# Reading a minibinder interface on an MmcQ/YjbR protein

The target, an MmcQ/YjbR family DNA-binding protein from Prevotellaceae (possibly a single domain of it): MDIEELRAYCLSFSPEVEERFPFRQFKAAQNVLAFYISGHIFCFFDINDLTHVTLKCQKEKIDELIAQYDYIDHPYNGNAKYWIGIDAHRADARLLKKLIKDSFSIIVDKYKKAGRQTK

The starting binder, 64 residues long: NYPGLSKETGDQVEAYIAELIKAFLVDGFEKESYALMVEVNSATPENVDAAFARADAFLERVRQ

Co-folded model of the target and the binder:
């Protein structure tokens, strides 16, 4: 999948999905594009490097995904305990879309059911 | 480039920012992580060691 397909798919889940550049002021991460739902990121990547599209993932599944797919790895910039990195150009598009949707659902389920935690 | 810092120290700044982004994604650590990213990114030769020390202490707390 290319960047336009990734953007369109992430935005398709809800009109409340927000697209932001949260690290724009930092030279090392100024091109990181992030998609938010309920005030929390579910997908982010460098617009110039789609080799590590970073997604929230259930921690029980992370080791299996990395072992099974050579285009899935630990993220460059995410917490490895709850996140994976996936190469958007090498990945099977149906699996990539499923993992993006799974990440969206994890965030929605956590913050819709538990209510917002303020800290 | 980071004005006034060596290439080695500038590479350390970028490494700290990468680690702080991981912490930014952990619930409850967003504000403190972002503030440390700003501090490290704007560090000078006079304060960079202190900024790194504060980032290290914070990252240790996140890993617990």
């Amino acid at each position: 999948m290319d960047i336009e397909e990734l953007r369109a798919y992430c935005l398709s889940f809800s009109p409340e999905v927000e697209e932001r550049f949260p690290f724009r002021q930092f030279k090392a991460a100024q091109n990181v594009l992030a998609f938010y739902i309920s005030g929390h990121i579910f997908c982010f990547f460098d617009i110039n490097d789609l080799t590590h599209v970073t997604l929230k993932c259930q921690k029980e599944k992370i080791d299996e995904l990395i072992a099974q797919y050579d285009y899935i790895d630990h993220p460059y910039n995410g917490n490895a305990k709850y996140w994976i990195g996936i190469d958007a150009h090498r990945a099977d598009a149906r699996l990539l879309k499923k993992l993006i949707k799974d990440s969206f659902s994890i965030i929605v389920d956590k913050y819709k059911k538990a209510g917002r935690q303020t800290k | 480039n980071y004005p006034g810092l060596s290439k080695e120290t500038g590479d350390q700044v970028e490494a700290y920012i990468a680690e702080l982004i991981k912490a930014f994604l952990v619930d409850g650590f967003e504000k403190e992580s972002y503030a440390l990213m700003v501090e490290v990114n704007s560090a000078t030769p006079e304060n960079v060691d202190a900024a790194f020390a504060r980032a290290d202490a914070f990252l240790e707390r996140v890993r617990q």

The site includes a target loop carrying F23 and F26, a second loop running from Y76 to N79, strand residues I41, F44, K56 and W83, and helical K110. The binder meets it with helix 1, helix 2 and the loop between them. All structures and binding outcomes here are computational estimates, and none has been measured.

Each mutant is built on and compared with the reference, the best design so far. Residues belong to the binder unless marked as the target's.

## Helix 1 and the target's aromatic surfaces

What does Y2W+L25I do, in the N-terminal loop and helix 1?

Result: Computed binding goes down, and the starting design remains the reference. Y2 grazes target K27, whereas W2 finds no lasting partner. I25 keeps leucine's packing on target F44 and W83 and adds a backbone hydrogen bond to the latter, so the contacts do not readily explain the decline.

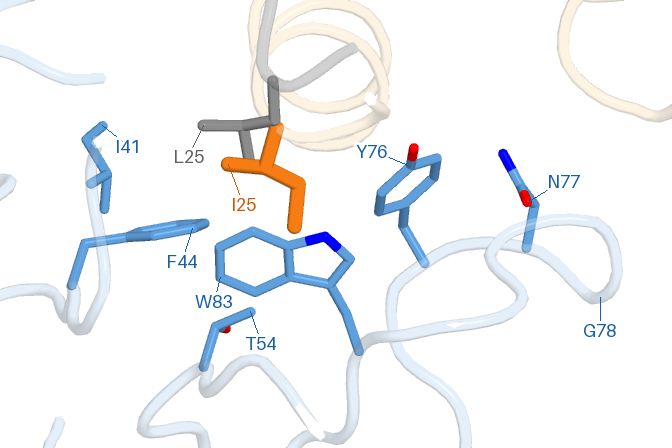
L25I near target F44 and W83, with the old side chain gray, the new one orange and target residues blue. The close-ups each come from a single predicted structure, whose polar contacts are dashed; the description keeps to bonds found in a majority of the models.

How does K22Q+L25M+M37F, spanning helices 1 and 2, fare?

Result: This mutant is much less likely to bind, by the model. In the reference, K22 lies against target N77 and G78, L25 against target F44 and W83, and M37 against target F23 and F26. The mutant cannot be placed reliably, so its contacts are unknown and no single mutation can be blamed.

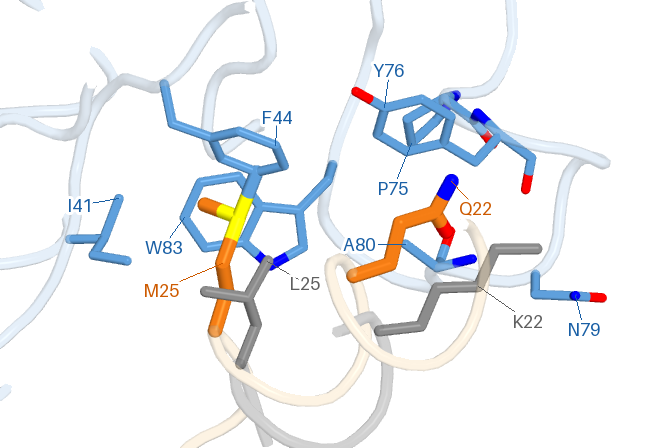
K22Q and L25M near target F44, Y76, N79 and W83.

What follows from I21A+K22I in helix 1, together with N41W in helix 2?

Result: The combination is predicted to be very damaging, and no trustworthy complex emerges. Alanine removes most of the side chain that I21 rests on target F23. Position 22 loses its charge beside the target's polar loop, and tryptophan may crowd the spot where N41 meets target F26.

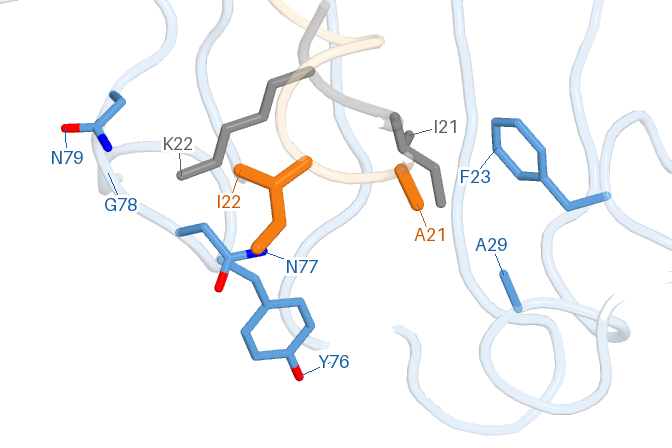
K22I and I21A near target F23, N77 and G78.

What about K22H+D27K+M37F, which also alters the connecting loop?

Result: Affinity is expected to fall sharply, and the binding mode is uncertain. D27 forms a salt bridge with target K110 and a hydrogen bond to target Y111, so a lysine here would plausibly turn attraction into repulsion. M37F recurs from an earlier losing mutant, but again has company.

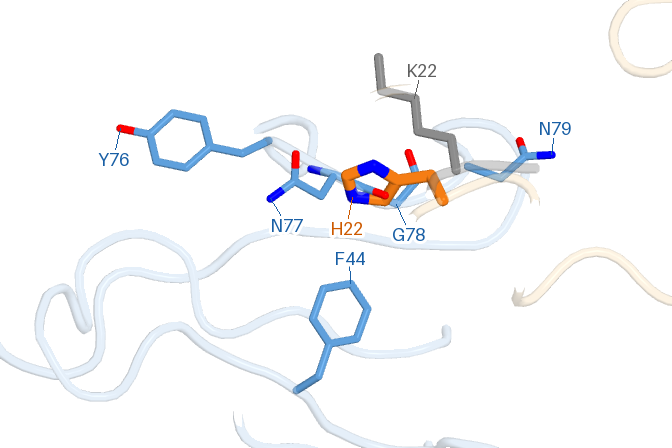
K22H laid onto the earlier design's pose, near target Y76, N77, G78 and N79.

## The helix faces around target F23 and F26

How does the binder respond to I17S in helix 1 with Y34Q+M37Q in helix 2?

Result: The set is computed to be strongly unfavorable, with no dependable placement on the target. All three original residues pack on target F26; M37 also touches target F23, and Y34 hydrogen-bonds to target Q25. Polar replacements probably strip away the hydrophobic cover that suits those phenylalanines.

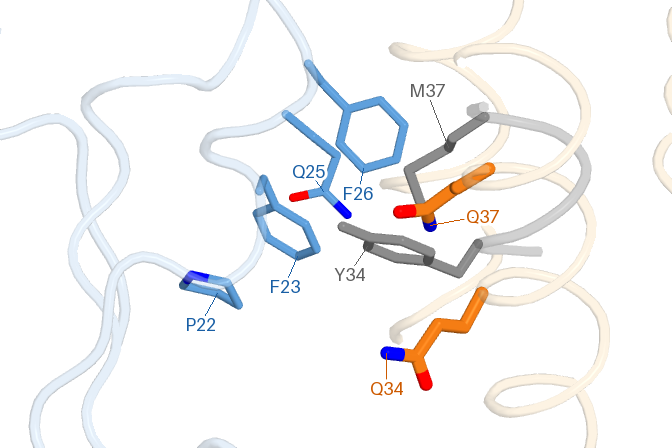
Y34Q and M37Q near target P22, F23, Q25 and F26.

What happens with I21F+M37I+V38K, on the same two helices?

Result: Computed binding drops steeply, and the model cannot settle on a complex. I21 and M37 both contact target F23, and their replacements, though hydrophobic, differ in shape. Lysine brings a charge to where V38 meets target F26. Either poor fit or that charge could be responsible.

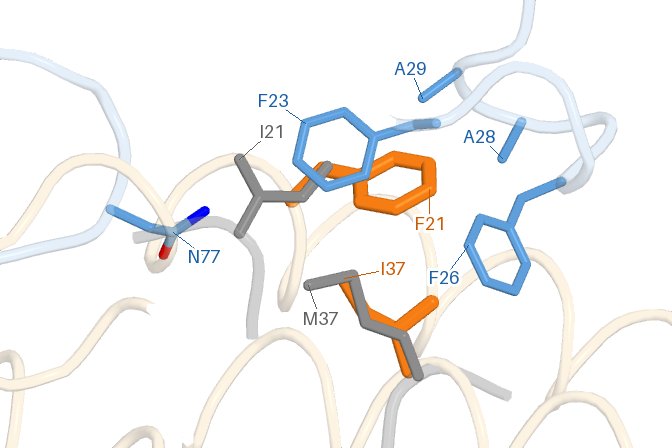
I21F and M37I near target F23, F26 and A29.

What is the effect of A18K+F24W in helix 1 plus Y34K in helix 2?

Result: These mutations are expected to reduce affinity. Position 18 trades a glancing contact with target N77 for one with target A28. W24 keeps phenylalanine's packing on target F23 and also reaches target I41. K34, however, loses tyrosine's hydrogen bond to target Q25 and only brushes target F26, which may outweigh that addition.

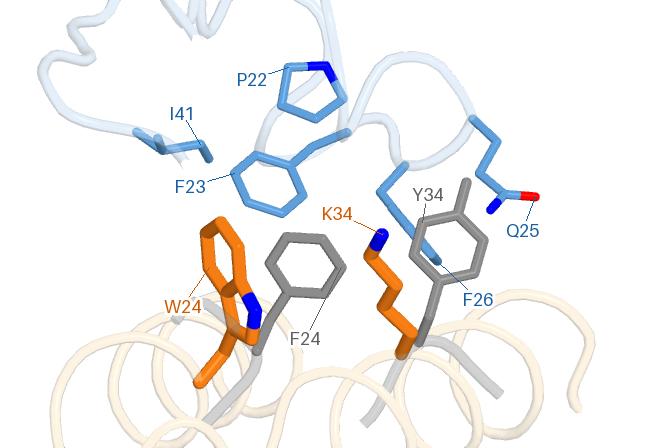
F24W and Y34K near target F23, Q25, F26 and I41.

How does F24W+L25S+Y34N compare, again across both helices?

Result: It is less likely to bind, by the model. W24 again touches target F23 and I41, but S25 gives up leucine's packing on target F44 and scarcely reaches target W83. N34 loses tyrosine's contacts altogether. Small polar residues seem poorly suited to these aromatic surfaces, and tryptophan's own effect remains unresolved.

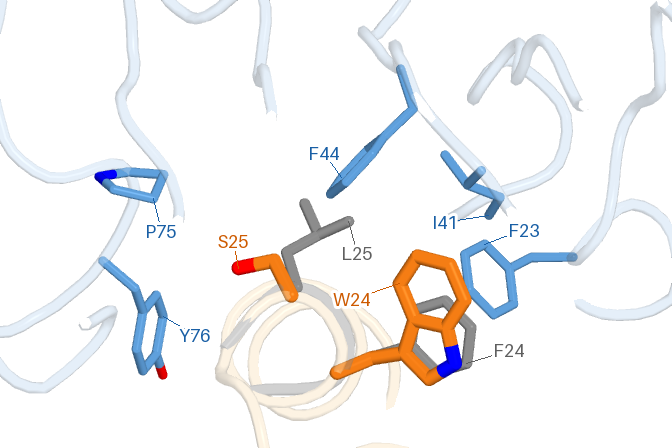
L25S and F24W near target F23, I41 and F44, with the old binder laid onto the new pose.

What does the model make of K22R+L25F in helix 1 with V38F in helix 2?

Result: The trio is predicted to be advantageous and becomes the reference. Where leucine meets target F44 and W83, F25 also reaches target F23, I41, N77 and G78, suggesting that a broad ring fills this hydrophobic pocket better. F38 extends valine's packing on target F26 to target Q25. R22 exchanges lysine's packing for a hydrogen bond to the backbone of target Y76. The credit cannot be divided among them.

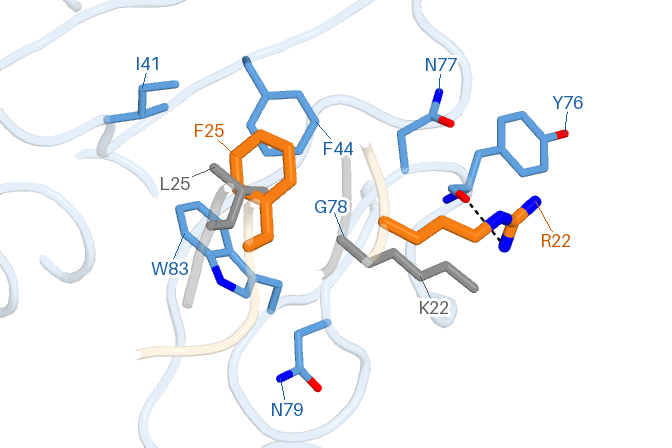
L25F and K22R near target I41, F44, Y76 and W83.

## The connecting loop and the rim

What comes of E14M+I21A in helix 1 and V26R in the loop?

Result: Computed binding falls far below the reference, with no credible bound arrangement. E14 only skims target K27 and A28, whereas I21 packs on target F23 and V26 on target N79. Shrinking I21 may leave a gap, and arginine may be too long for position 26.

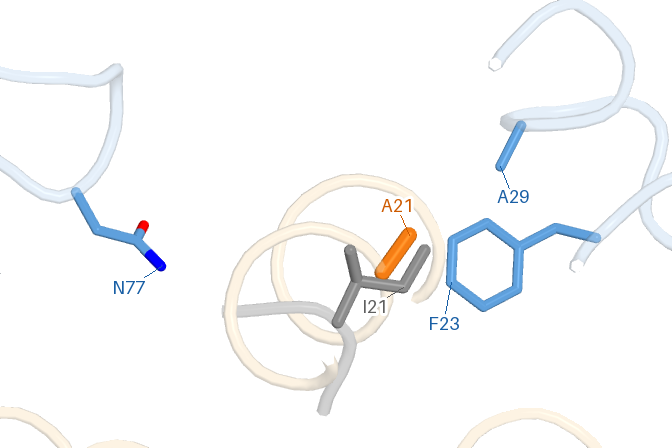
I21A near target F23, A29 and N77.

How does F24L+V26L+D27E, at the end of helix 1 and in the loop, turn out?

Result: It is predicted to be highly damaging, and its position on the target is unresolved. In the reference, F24 packs on target F23, V26 on target N79, and D27 pairs with target K56 and K110. Each replacement preserves hydrophobicity or charge, so shape and reach probably matter somewhere in this stretch.

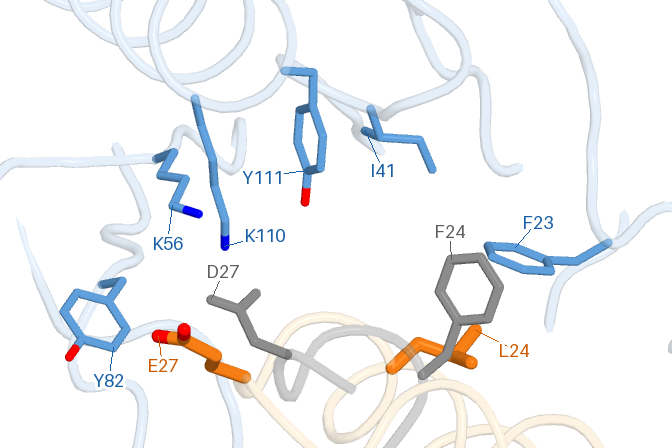
D27E and F24L near target F23, I41, K56 and K110.

What changes with E14L+V26N+N41V, in helix 1, the loop and helix 2 respectively?

Result: The mutant is computed to be unfavorable. L14 loses glutamate's faint contacts, while N26 keeps the packing on target N79 and adds a hydrogen bond to it. V41 still meets target F26 but cannot make asparagine's hydrogen bond to the backbone of target Q25, a possible cost.

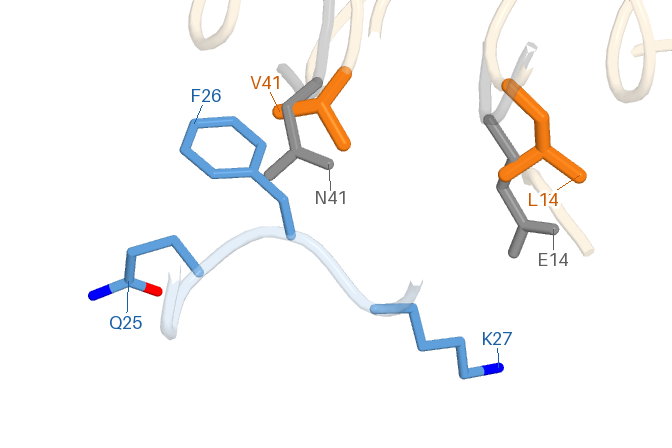
N41V and E14L near target Q25, F26 and K27.

How does the helix 1 pair Y16R+A18V perform?

Result: It is expected to enhance affinity, and both mutations join the reference. Neither tyrosine nor arginine at 16 holds a target contact, and V18 adds only a light touch on target A28 where alanine has none. The contacts explain little of this gain.

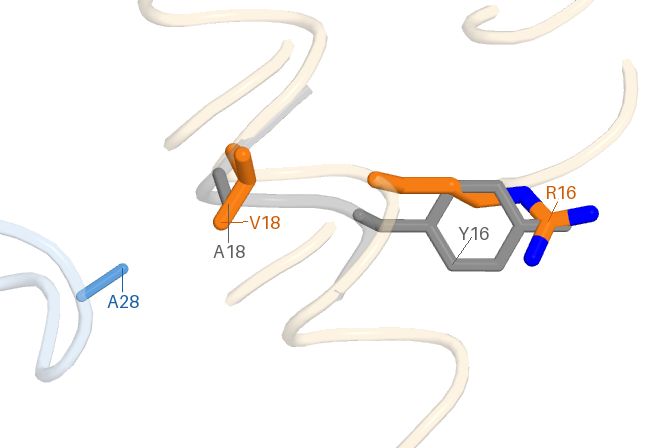
A18V and Y16R, with target A28.

## The flanks and outer positions

What does I17F+I21L+R22H do along helix 1?

Result: Computed binding goes down heavily. F17 adds target A28 to the existing contact with target F26, and H22 packs on target Y76 and N79, which arginine only grazes. L21 keeps target F23 but loses target N77. Elsewhere, Y34 gains contacts with target Q25 and F26, while F25 loses target G78 and V26 loses target N79. Local gains may come at the expense of the fit around the connecting loop.

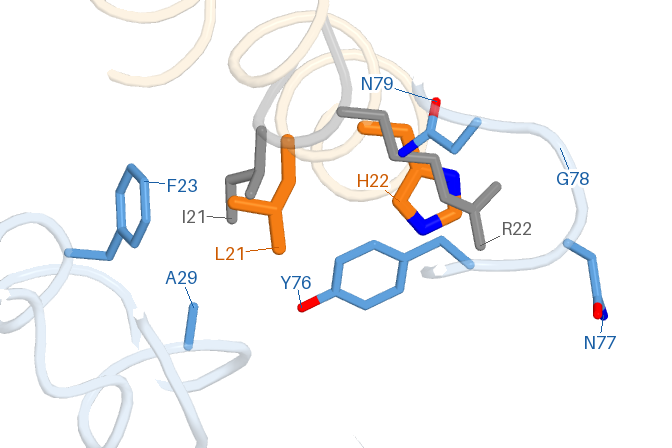
R22H and I21L near target F23, Y76, N77 and N79.

And E30N+Y34I, both in helix 2?

Result: By the model, this mutant is far less likely to bind. N30 loses glutamate's light contacts with target H40 and Y111. I34 still packs on target F23 but lacks tyrosine's hydrogen bond to the backbone of target P22. F25 also loses its backbone hydrogen bond to target W83, and V26 its contact with target N79, suggesting that the disturbance spreads.

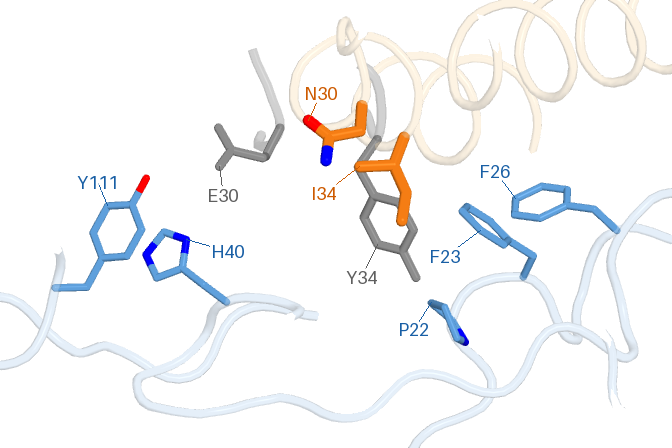
Y34I and E30N near target P22, F23, H40 and Y111.

What is the outcome of Y2H+S42A+F58V, in the N-terminal loop, helix 2 and helix 3?

Result: Computed binding goes up, and this mutant becomes the reference. None of these positions touches the target consistently, before or after. An effect on the binder's own fold is conceivable, but the contacts offer no explanation.

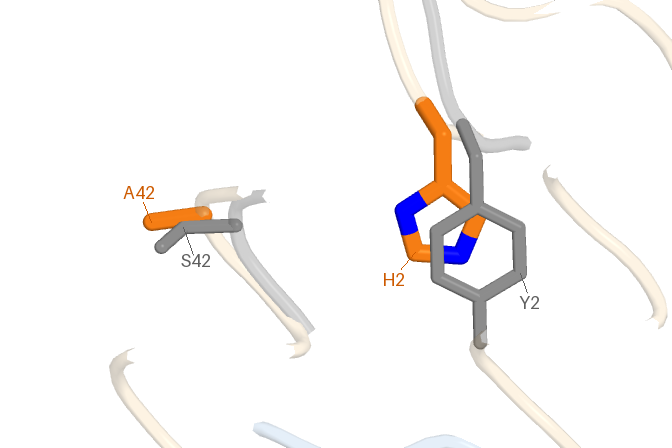
Y2H and S42A, with no target residue close enough to be drawn.

How does R22Y+D27S+E30P, in and around the connecting loop, fare?

Result: It is expected to reduce affinity greatly, so the reference stands. Y22 packs on target P75 and Y76, replacing arginine's loose contacts. S27 loses the salt bridges to target K56 and K110, and P30 the hydrogen bond to target H40. The binder shifts: E14 and I21 gain contacts with target A28 and A29, respectively, while F24, V26 and Y34 lose theirs with target I41, N79 and P22. Removing both acidic anchors is a plausible cause.

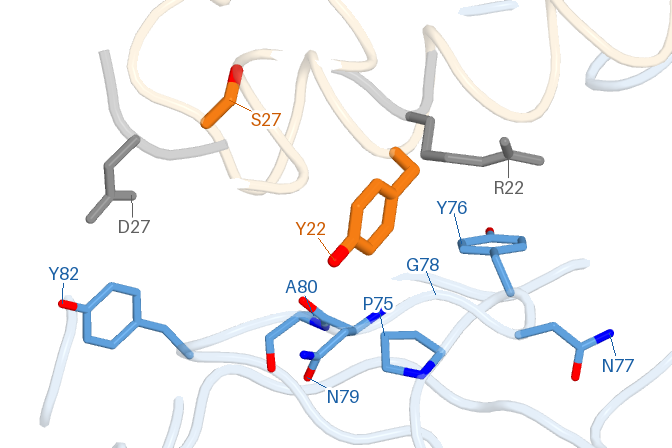
R22Y and D27S near target P75, Y76, N79 and Y82.

## What the target wants

The best design carries Y2H+Y16R+A18V+K22R+L25F+V38F+S42A+F58V. It has a confidently modelled interface and is predicted to be far more likely to bind than the start.

Its sequence: NHPGLSKETGDQVEARIVELIRAFFVDGFEKESYALMFEVNAATPENVDAAFARADAVLERVRQ

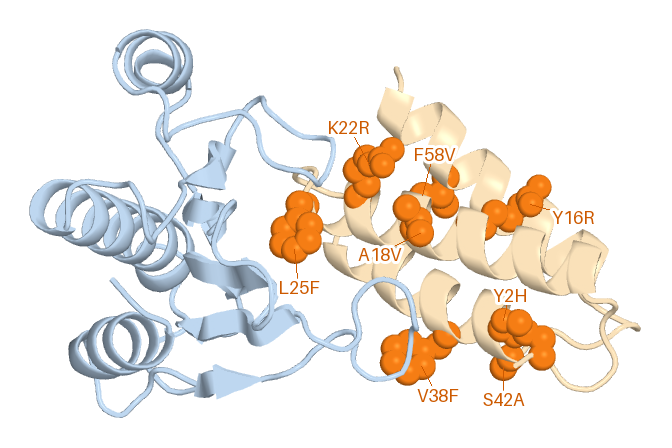
The whole final complex, with the target pale blue, the binder pale orange and side chains that differ from the start as orange spheres.

No mutation is tested alone, so each preference is an inference. The predictions favor a hydrophobic face of I17, I21, F24, M37 and F38 around target F23 and F26, with phenylalanine at 25 against target I41, F44 and W83. Shape appears to count, since every mutant altering I21 or M37 fares much worse in the model, even with hydrophobic replacements.

Around that core, the predictions favor aspartate at 27 for target K56 and K110, glutamate at 30 for target H40, and compact valine at 26 against target N79. They also favor tyrosine at 34, which combines packing with a hydrogen bond, asparagine at 41 beside target F26, and a long basic side chain at 22. They weigh against polar substitutions in the hydrophobic face, removing or reversing the charge at 27, and assuming that an added contact will raise predicted affinity.